# Mutating a minibinder against a Vibrio DUF2218 protein

The target is a DUF2218 domain-containing protein from Vibrio.

Target sequence: MIKLWANVETAKAEKYQTVMTRHFQRKVEVIWNENEACVYFPTGIGYLTVTDNLLQIRCESETEEKLKIVQSVLESHFHQFTHRENLALEWHTLK

Starting binder sequence: DELEEMILALEFFLDMLRDLLREAAGDDDGYEERARYYERQIAKAERFLEEARERLRRERRARQ

All structures here are modelled, and every effect on binding is predicted from them rather than measured.

## Glu5Val and Glu23Asn

Does predicted binding drop when the starting binder takes on Glu5Val and Glu23Asn?

Yes, it drops. In the binder's first helix, Glu5 forms a salt bridge with target Lys66, while Glu23 forms one with target Arg26 and hydrogen-bonds to His23. The shorter, uncharged replacements only graze the target. Losing these polar links probably hurts, though neither mutation can be singled out. The starting design remains the template, the best so far and the basis for the next mutant.

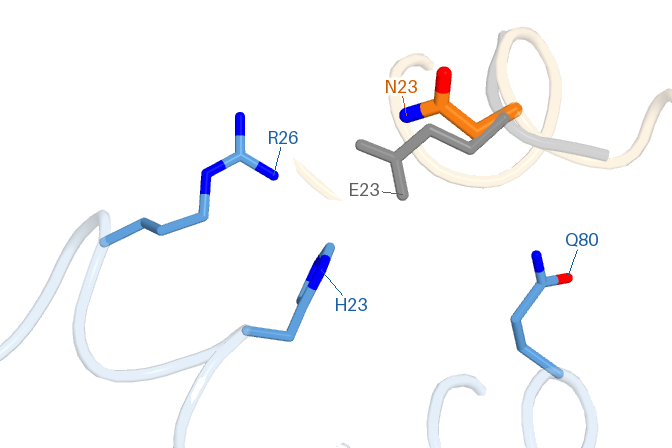
Glu23Asn near target His23, Arg26 and Gln80, with the old side chain gray, the new one orange and target residues blue. The close-ups each come from a single predicted structure, whose polar contacts are dashed; the text counts only contacts that most of the models share.

## Ala9Thr

Is Ala9Thr predicted to strengthen or weaken binding?

It is predicted to weaken it. Binder Ala9, in the first helix, rests against target Thr43 and Ile69. Threonine keeps both contacts and adds a hydrogen bond to Thr43, so the contacts alone do not explain the loss. Its branched side chain may be too bulky here.

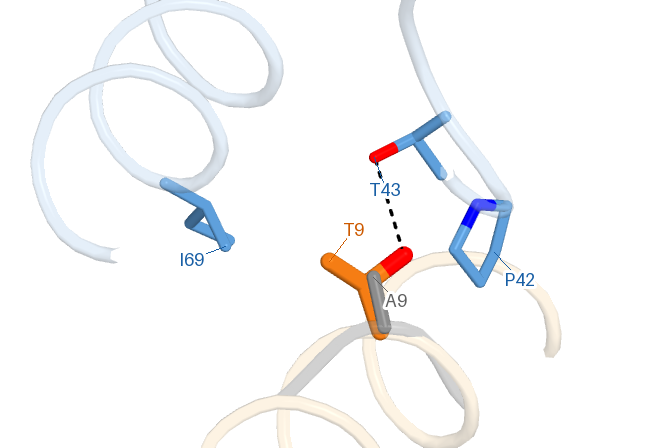
Ala9Thr beside target Pro42, Thr43 and Ile69.

## Arg34Thr

What does Arg34Thr do to modelled binding?

It impairs it. From the binder's second helix, Arg34 hydrogen-bonds to target Gln80 and lies against His83. Threonine merely brushes Gln80, which suggests that it lacks the reach to replace arginine.

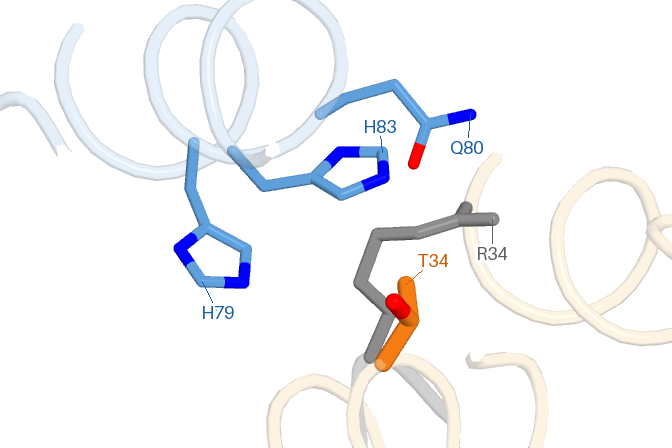
Arg34Thr with target His79, Gln80 and His83.

## Phe12Ile

Does the Phe12Ile mutant outperform the template in predicted binding?

Yes, by a wide margin. In the binder's first helix, Phe12 touches target Lys27, Val28, Phe41 and Pro42, whereas isoleucine keeps only Val28 and Pro42. Elsewhere, however, binder Leu8 and Ala9 now meet target Pro42, and binder Glu2 meets target Lys66. A more compact hydrophobic side chain may let the helix settle better against the target. This mutant becomes the template.

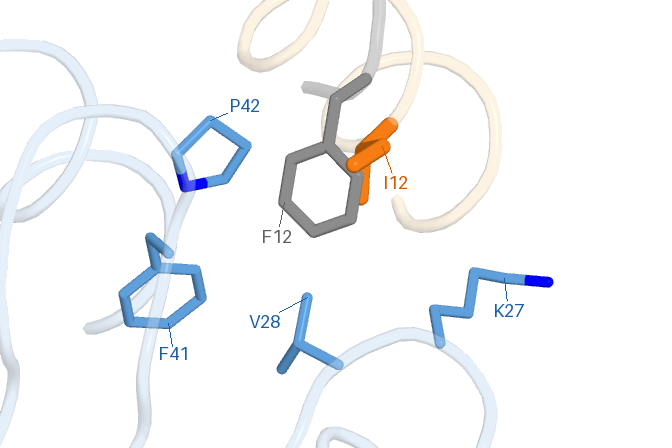
Phe12Ile among target Lys27, Val28, Phe41 and Pro42.

## Arg61Ala

Is predicted binding better, worse or tied with Arg61Ala?

Tied. Position 61 lies near the end of the binder's second helix, where neither arginine nor alanine makes lasting contact with the target. A tie leaves the template unchanged.

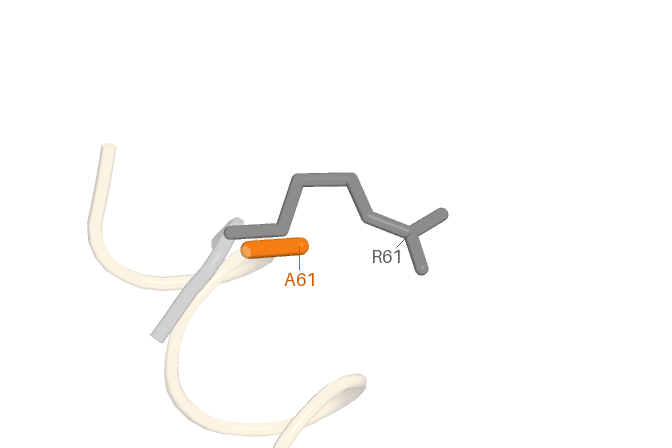
Arg61Ala, with no target residue near enough to draw.

## Leu8Ala and Asp15Ser

Which way, if any, does computed binding move with Leu8Ala and Asp15Ser?

It stays about level. Both sites are in the binder's first helix. Alanine keeps the contact that Leu8 makes with target Pro42, so a large side chain seems unnecessary there. Serine hydrogen-bonds to target Lys27, which Asp15 only skims in this template.

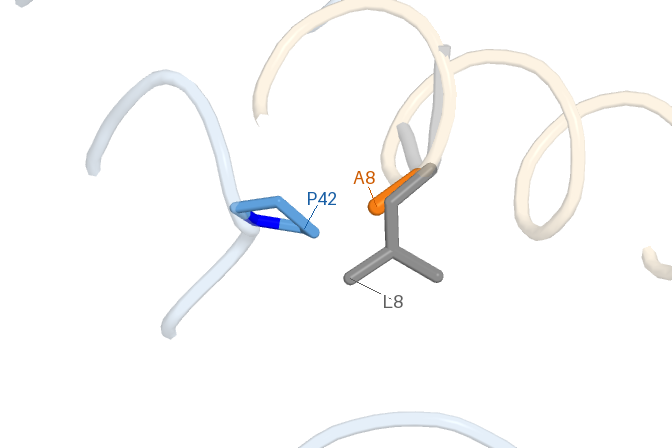
Leu8Ala next to target Pro42.

## Asp15Ser

Does predicted binding fall with Asp15Ser alone?

No, it holds steady. Binder Ser15 again turns a glancing contact with target Lys27 into a hydrogen bond. Such a bond may gain little because water can satisfy the same polar groups. The result also suggests that the preceding pair hides no large opposing effects.

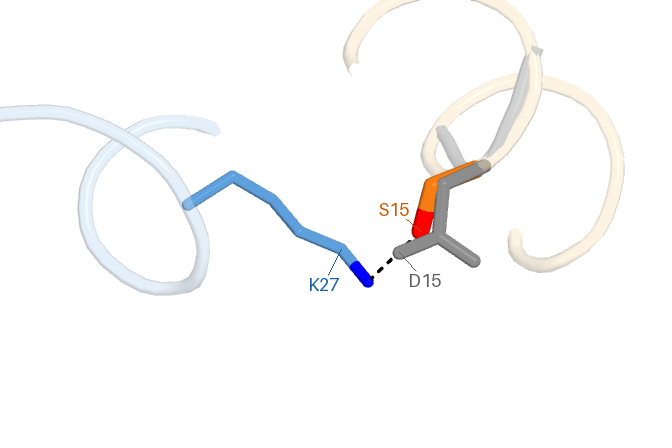
Asp15Ser facing target Lys27.

## Met6Arg and Leu20Gln

Are Met6Arg and Leu20Gln together expected to strengthen or weaken binding?

They are expected to weaken it greatly. In the template's first helix, Met6 lies against target Glu65 and Ile69, and Leu20 nestles among target His23, Ser76, His77 and Gln80. The mutant cannot be placed reliably on the target, so its contacts are unknown. Putting charged or polar groups at two hydrophobic packing positions is a plausible cause, but their shares cannot be separated.

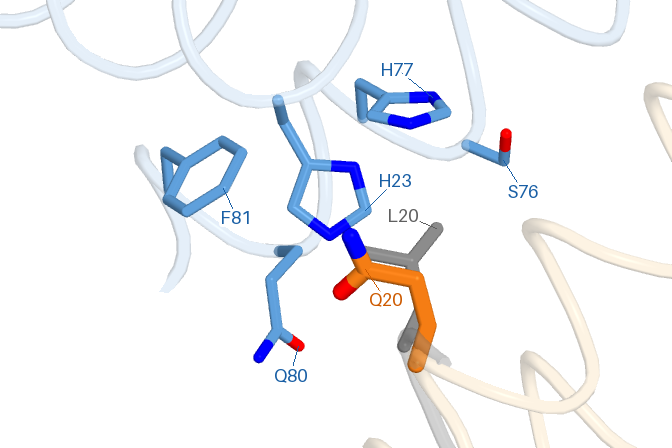
Leu20Gln, laid onto the template's pose, with target His23, Ser76, His77, Gln80 and Phe81.

## Asp19Glu

How does Asp19Glu affect predicted binding?

It has no appreciable effect. Either acid at this position in the binder's first helix forms salt bridges with target Arg26 and Lys27, whose flexible side chains presumably accommodate the extra length. Binder Arg34 gains a hydrogen bond to target His83 and binder Met16 loses touch with target Val28, without tipping the balance.

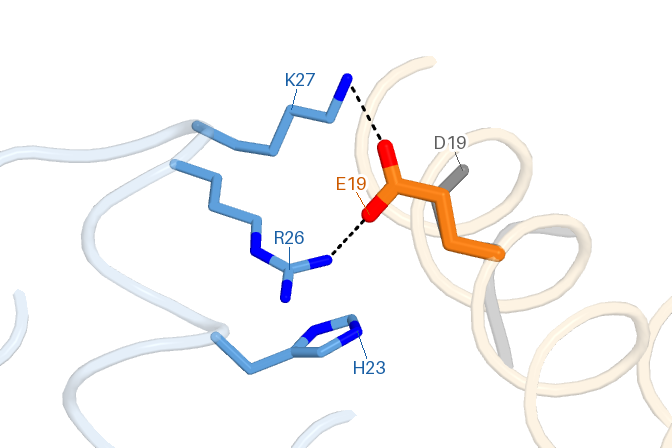
Asp19Glu near target His23, Arg26 and Lys27.

## Leu20Tyr and Arg34Leu

Does the mutant with Leu20Tyr and Arg34Leu beat the template at modelled binding?

No, it underperforms. Binder Tyr20 adds a hydrogen bond to target His77 but gives up leucine's contact with Ser76. Binder Leu34 still touches target His83, yet its side chain cannot hydrogen-bond to Gln80. Binder Met16 also loses target Phe24 and Val28, and binder Asp19 loses its salt bridge to target Arg26. The larger ring may disturb its neighbours, although either mutation could account for the decline.

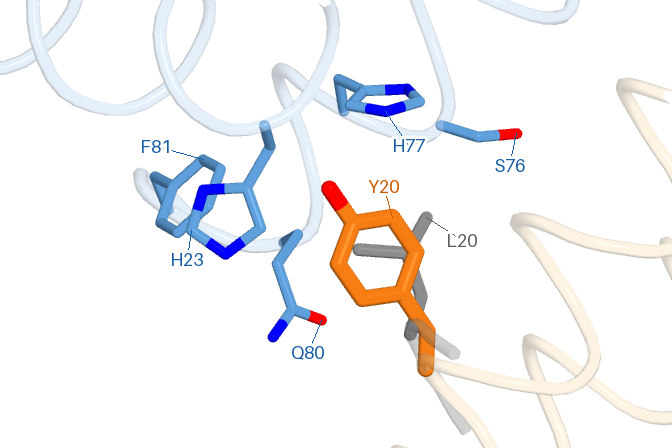
Leu20Tyr among target His23, Ser76, His77, Gln80 and Phe81.

## Glu5Gln

Does Glu5Gln come out better, worse or tied in predicted binding?

It ties. The salt bridge from binder Glu5 to target Lys66 becomes a hydrogen bond, and binder Tyr37 loses contact with target Ser76. A neutral polar side chain of similar length apparently serves about as well as the charged one.

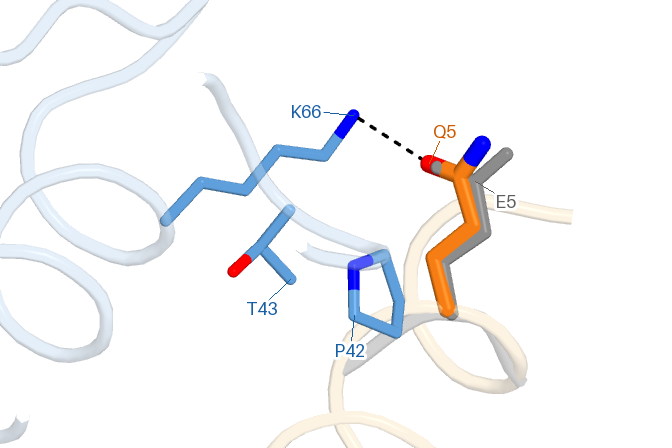
Glu5Gln with target Pro42, Thr43 and Lys66.

## Glu2Ala and Leu10Phe

In which direction, if any, do Glu2Ala and Leu10Phe shift computed binding?

Sharply downward. At the start of the binder's first helix, Glu2 touches target Lys66 and sits near the like-charged Glu65, while alanine makes no stable contact. Further along, Phe10 meets target Ile69 just as leucine does. Binder Arg55 loses its salt bridge to target Glu65, though binder Asp27 gains a hydrogen bond to target His83. The lost contacts or the ring's bulk could be responsible, and this pair cannot tell them apart.

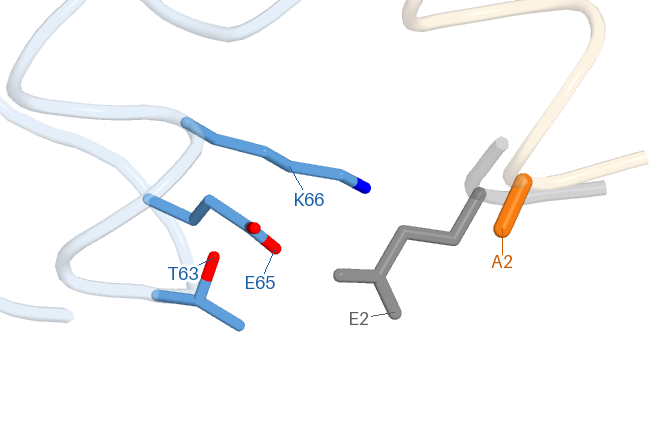
Glu2Ala near target Thr63, Glu65 and Lys66.

## Ala9Tyr and Arg34Tyr

Does predicted binding drop with Ala9Tyr and Arg34Tyr?

Yes, steeply. In the template, Ala9 sits against target Pro42 and Thr43, and Arg34 engages target Gln80 and His83. No trustworthy arrangement of the mutant complex emerges. Crowding at binder position 9 would fit the Ala9Thr result, but the loss of arginine may contribute too.

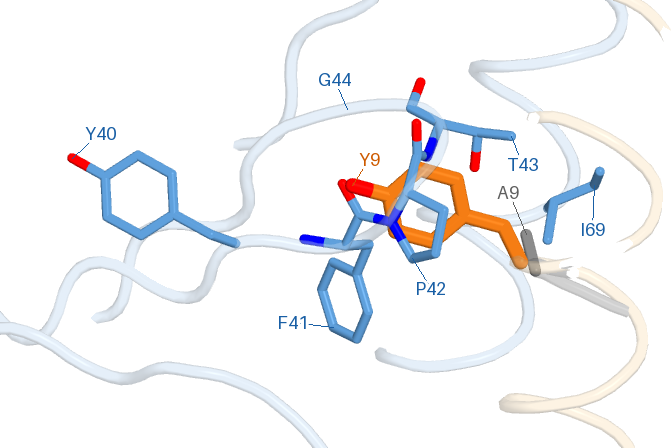
Ala9Tyr, laid onto the template's pose, with target residues including Phe41, Pro42, Thr43 and Ile69.

## Glu5Gln and Met16Phe

Are Glu5Gln and Met16Phe predicted to tighten or loosen binding?

Neither, as predicted binding stays about the same. Binder Gln5 trades the salt bridge for hydrogen bonds to target Lys66 and the backbone of Pro42. Midway along the binder's first helix, Met16 touches target Phe24, Lys27, Val28 and His77; phenylalanine drops Val28 and adds His23 and Val73. Binder Tyr38 meanwhile loses its hold on target Ser76. Position 16 seems to accept either large hydrophobic side chain.

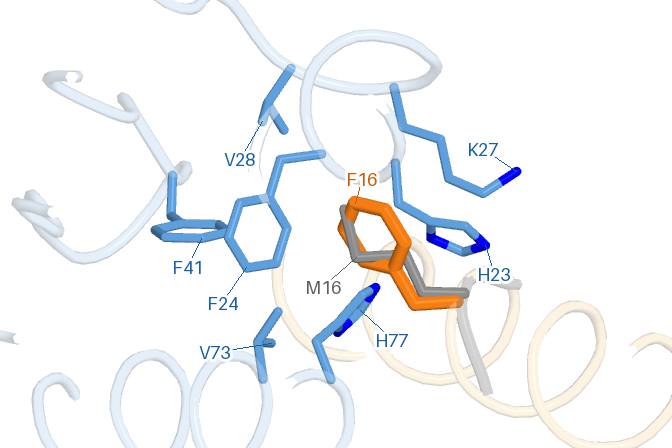
Met16Phe with target residues including His23, Phe24, Lys27, Val28, Val73 and His77.

## Ile12Phe and Leu20Tyr

What do Ile12Phe and Leu20Tyr do to modelled binding?

They impair it severely. Binder Phe12 touches target Lys27 and Val28 in place of Val28 and Pro42, and binder Leu8 also parts from Pro42. Binder Tyr20 hydrogen-bonds to target His23 and His77 but loses Ser76, and binder Asp19 again loses target Arg26. Undoing the favourable Phe12Ile mutation probably explains much of this, while tyrosine's own share is uncertain.

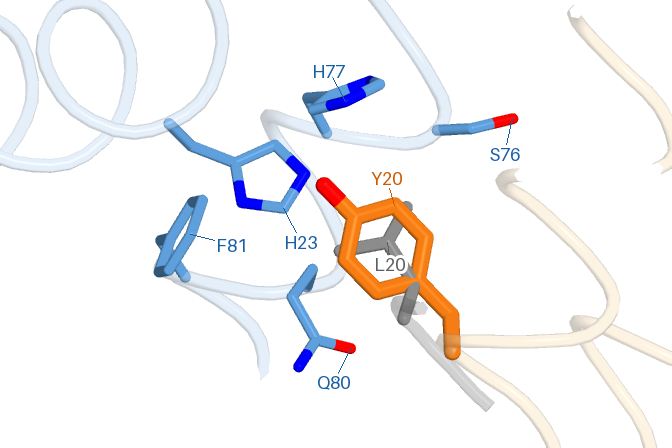
Leu20Tyr beside target His23, Ser76, His77, Gln80 and Phe81.

## Arg34Tyr

Does Arg34Tyr alone outperform the template in predicted binding?

No, it falls short. Like arginine, binder Tyr34 reaches target Gln80 and His83, with its hydrogen bond going to the Gln80 backbone. Nearby, binder Tyr38 gains target His79 while binder Tyr37 loses target Ser76. Such similar contacts offer no clear explanation, though arginine's charge or flexibility may matter.

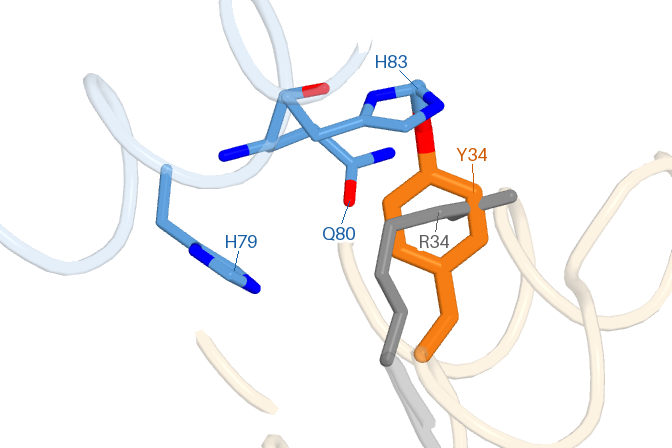
Arg34Tyr near target His79, Gln80 and His83.

## Ala9Val and Ala24His

Is computed binding better, worse or tied with Ala9Val and Ala24His?

Much worse. Binder Val9 keeps alanine's contacts with target Pro42 and Thr43 and adds Ile69. Late in the binder's first helix, His24 presses on and hydrogen-bonds to target Gln80, which alanine scarcely reaches. Binder Arg34 loses its own bond to Gln80, and binder Leu20 loses target Ser76. Crowding by valine and competition from histidine are both possible causes.

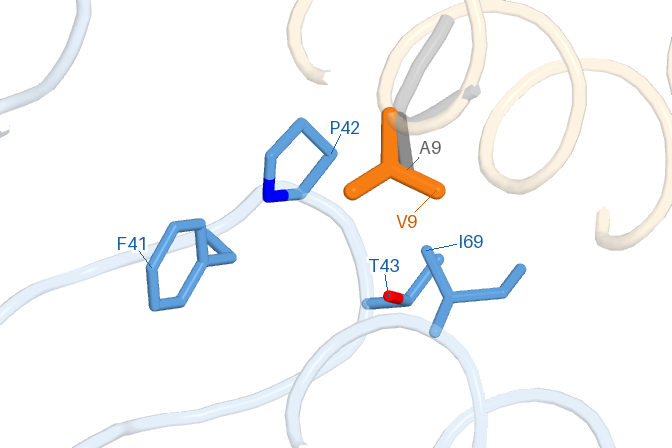
Ala9Val among target Phe41, Pro42, Thr43 and Ile69.

## Ala9Gly and Asp15Gln

Which way, if any, does predicted binding go with Ala9Gly and Asp15Gln?

Upward: it improves. Where binder Ala9 rests on target Pro42 and Thr43, glycine only skims the surface. Binder Gln15 lies against target Lys27, which aspartate hardly meets, and binder Glu2 gains packing and a hydrogen bond with target Thr63. Glycine usually costs a helix some stability, but here it may ease a tight fit while glutamine adds reach. Neither is tested alone, and both join Ile12 in the new template.

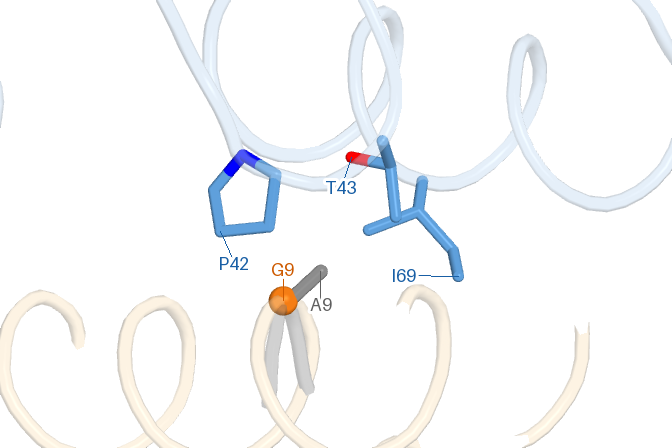
Ala9Gly beside target Pro42, Thr43 and Ile69.

## Asp19Ser

Does modelled binding decline with Asp19Ser?

No, it holds steady. Binder Asp19's salt bridges to target Arg26 and Lys27 give way to a hydrogen bond from serine to Arg26. New hydrogen bonds from binder Gln15 to target Lys27 and from binder Asp27 to target His83 may compensate. The template keeps Asp19.

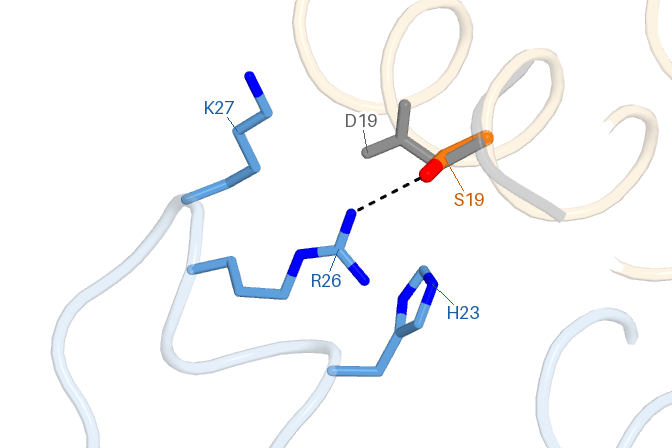
Asp19Ser with target His23, Arg26 and Lys27.

## What does this target want from a binder?

The best design carries Ala9Gly, Phe12Ile and Asp15Gln, and is predicted to bind far better than the starting binder.

Its sequence: DELEEMILGLEIFLQMLRDLLREAAGDDDGYEERARYYERQIAKAERFLEEARERLRRERRARQ

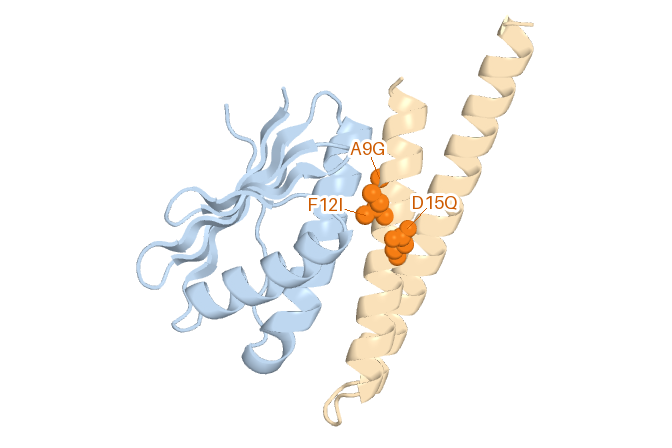
The whole final complex, with the target pale blue, the binder pale orange and the side chains that differ from the start as orange spheres.

The predictions favor a first helix that stays compact where it passes target Pro42 and Thr43. The clearest gain comes from isoleucine instead of phenylalanine at binder position 12. Position 9 appears to need glycine or alanine: threonine fares worse alone, and valine and tyrosine each occur in much poorer double mutants.

Binder Met6, Leu10, Phe13, Met16 and Leu20 supply hydrophobic packing across target Ile69, Val73, Phe24 and His77. Phenylalanine is tolerated at 16. Met6, Leu10 and Leu20 are safest kept, although that evidence comes only from paired mutations, and Phe13 is untested.

Around this core, the predictions favor polar partners for target Lys66, Arg26 and Lys27, provided by binder Glu5, Gln15, Asp19 and Glu23. Neutral hydrogen-bonding residues can stand in at 5 or 19. On the binder's second helix, Arg34, Tyr37 and Tyr38 cover the target from Ser76 to His83, and arginine is preferred at 34 over threonine or tyrosine.

Overall, the predictions argue against bulk at binder positions 9 and 12, polar replacements in the hydrophobic core, and giving up Arg34. An added contact or hydrogen bond is not enough by itself to signal better predicted binding.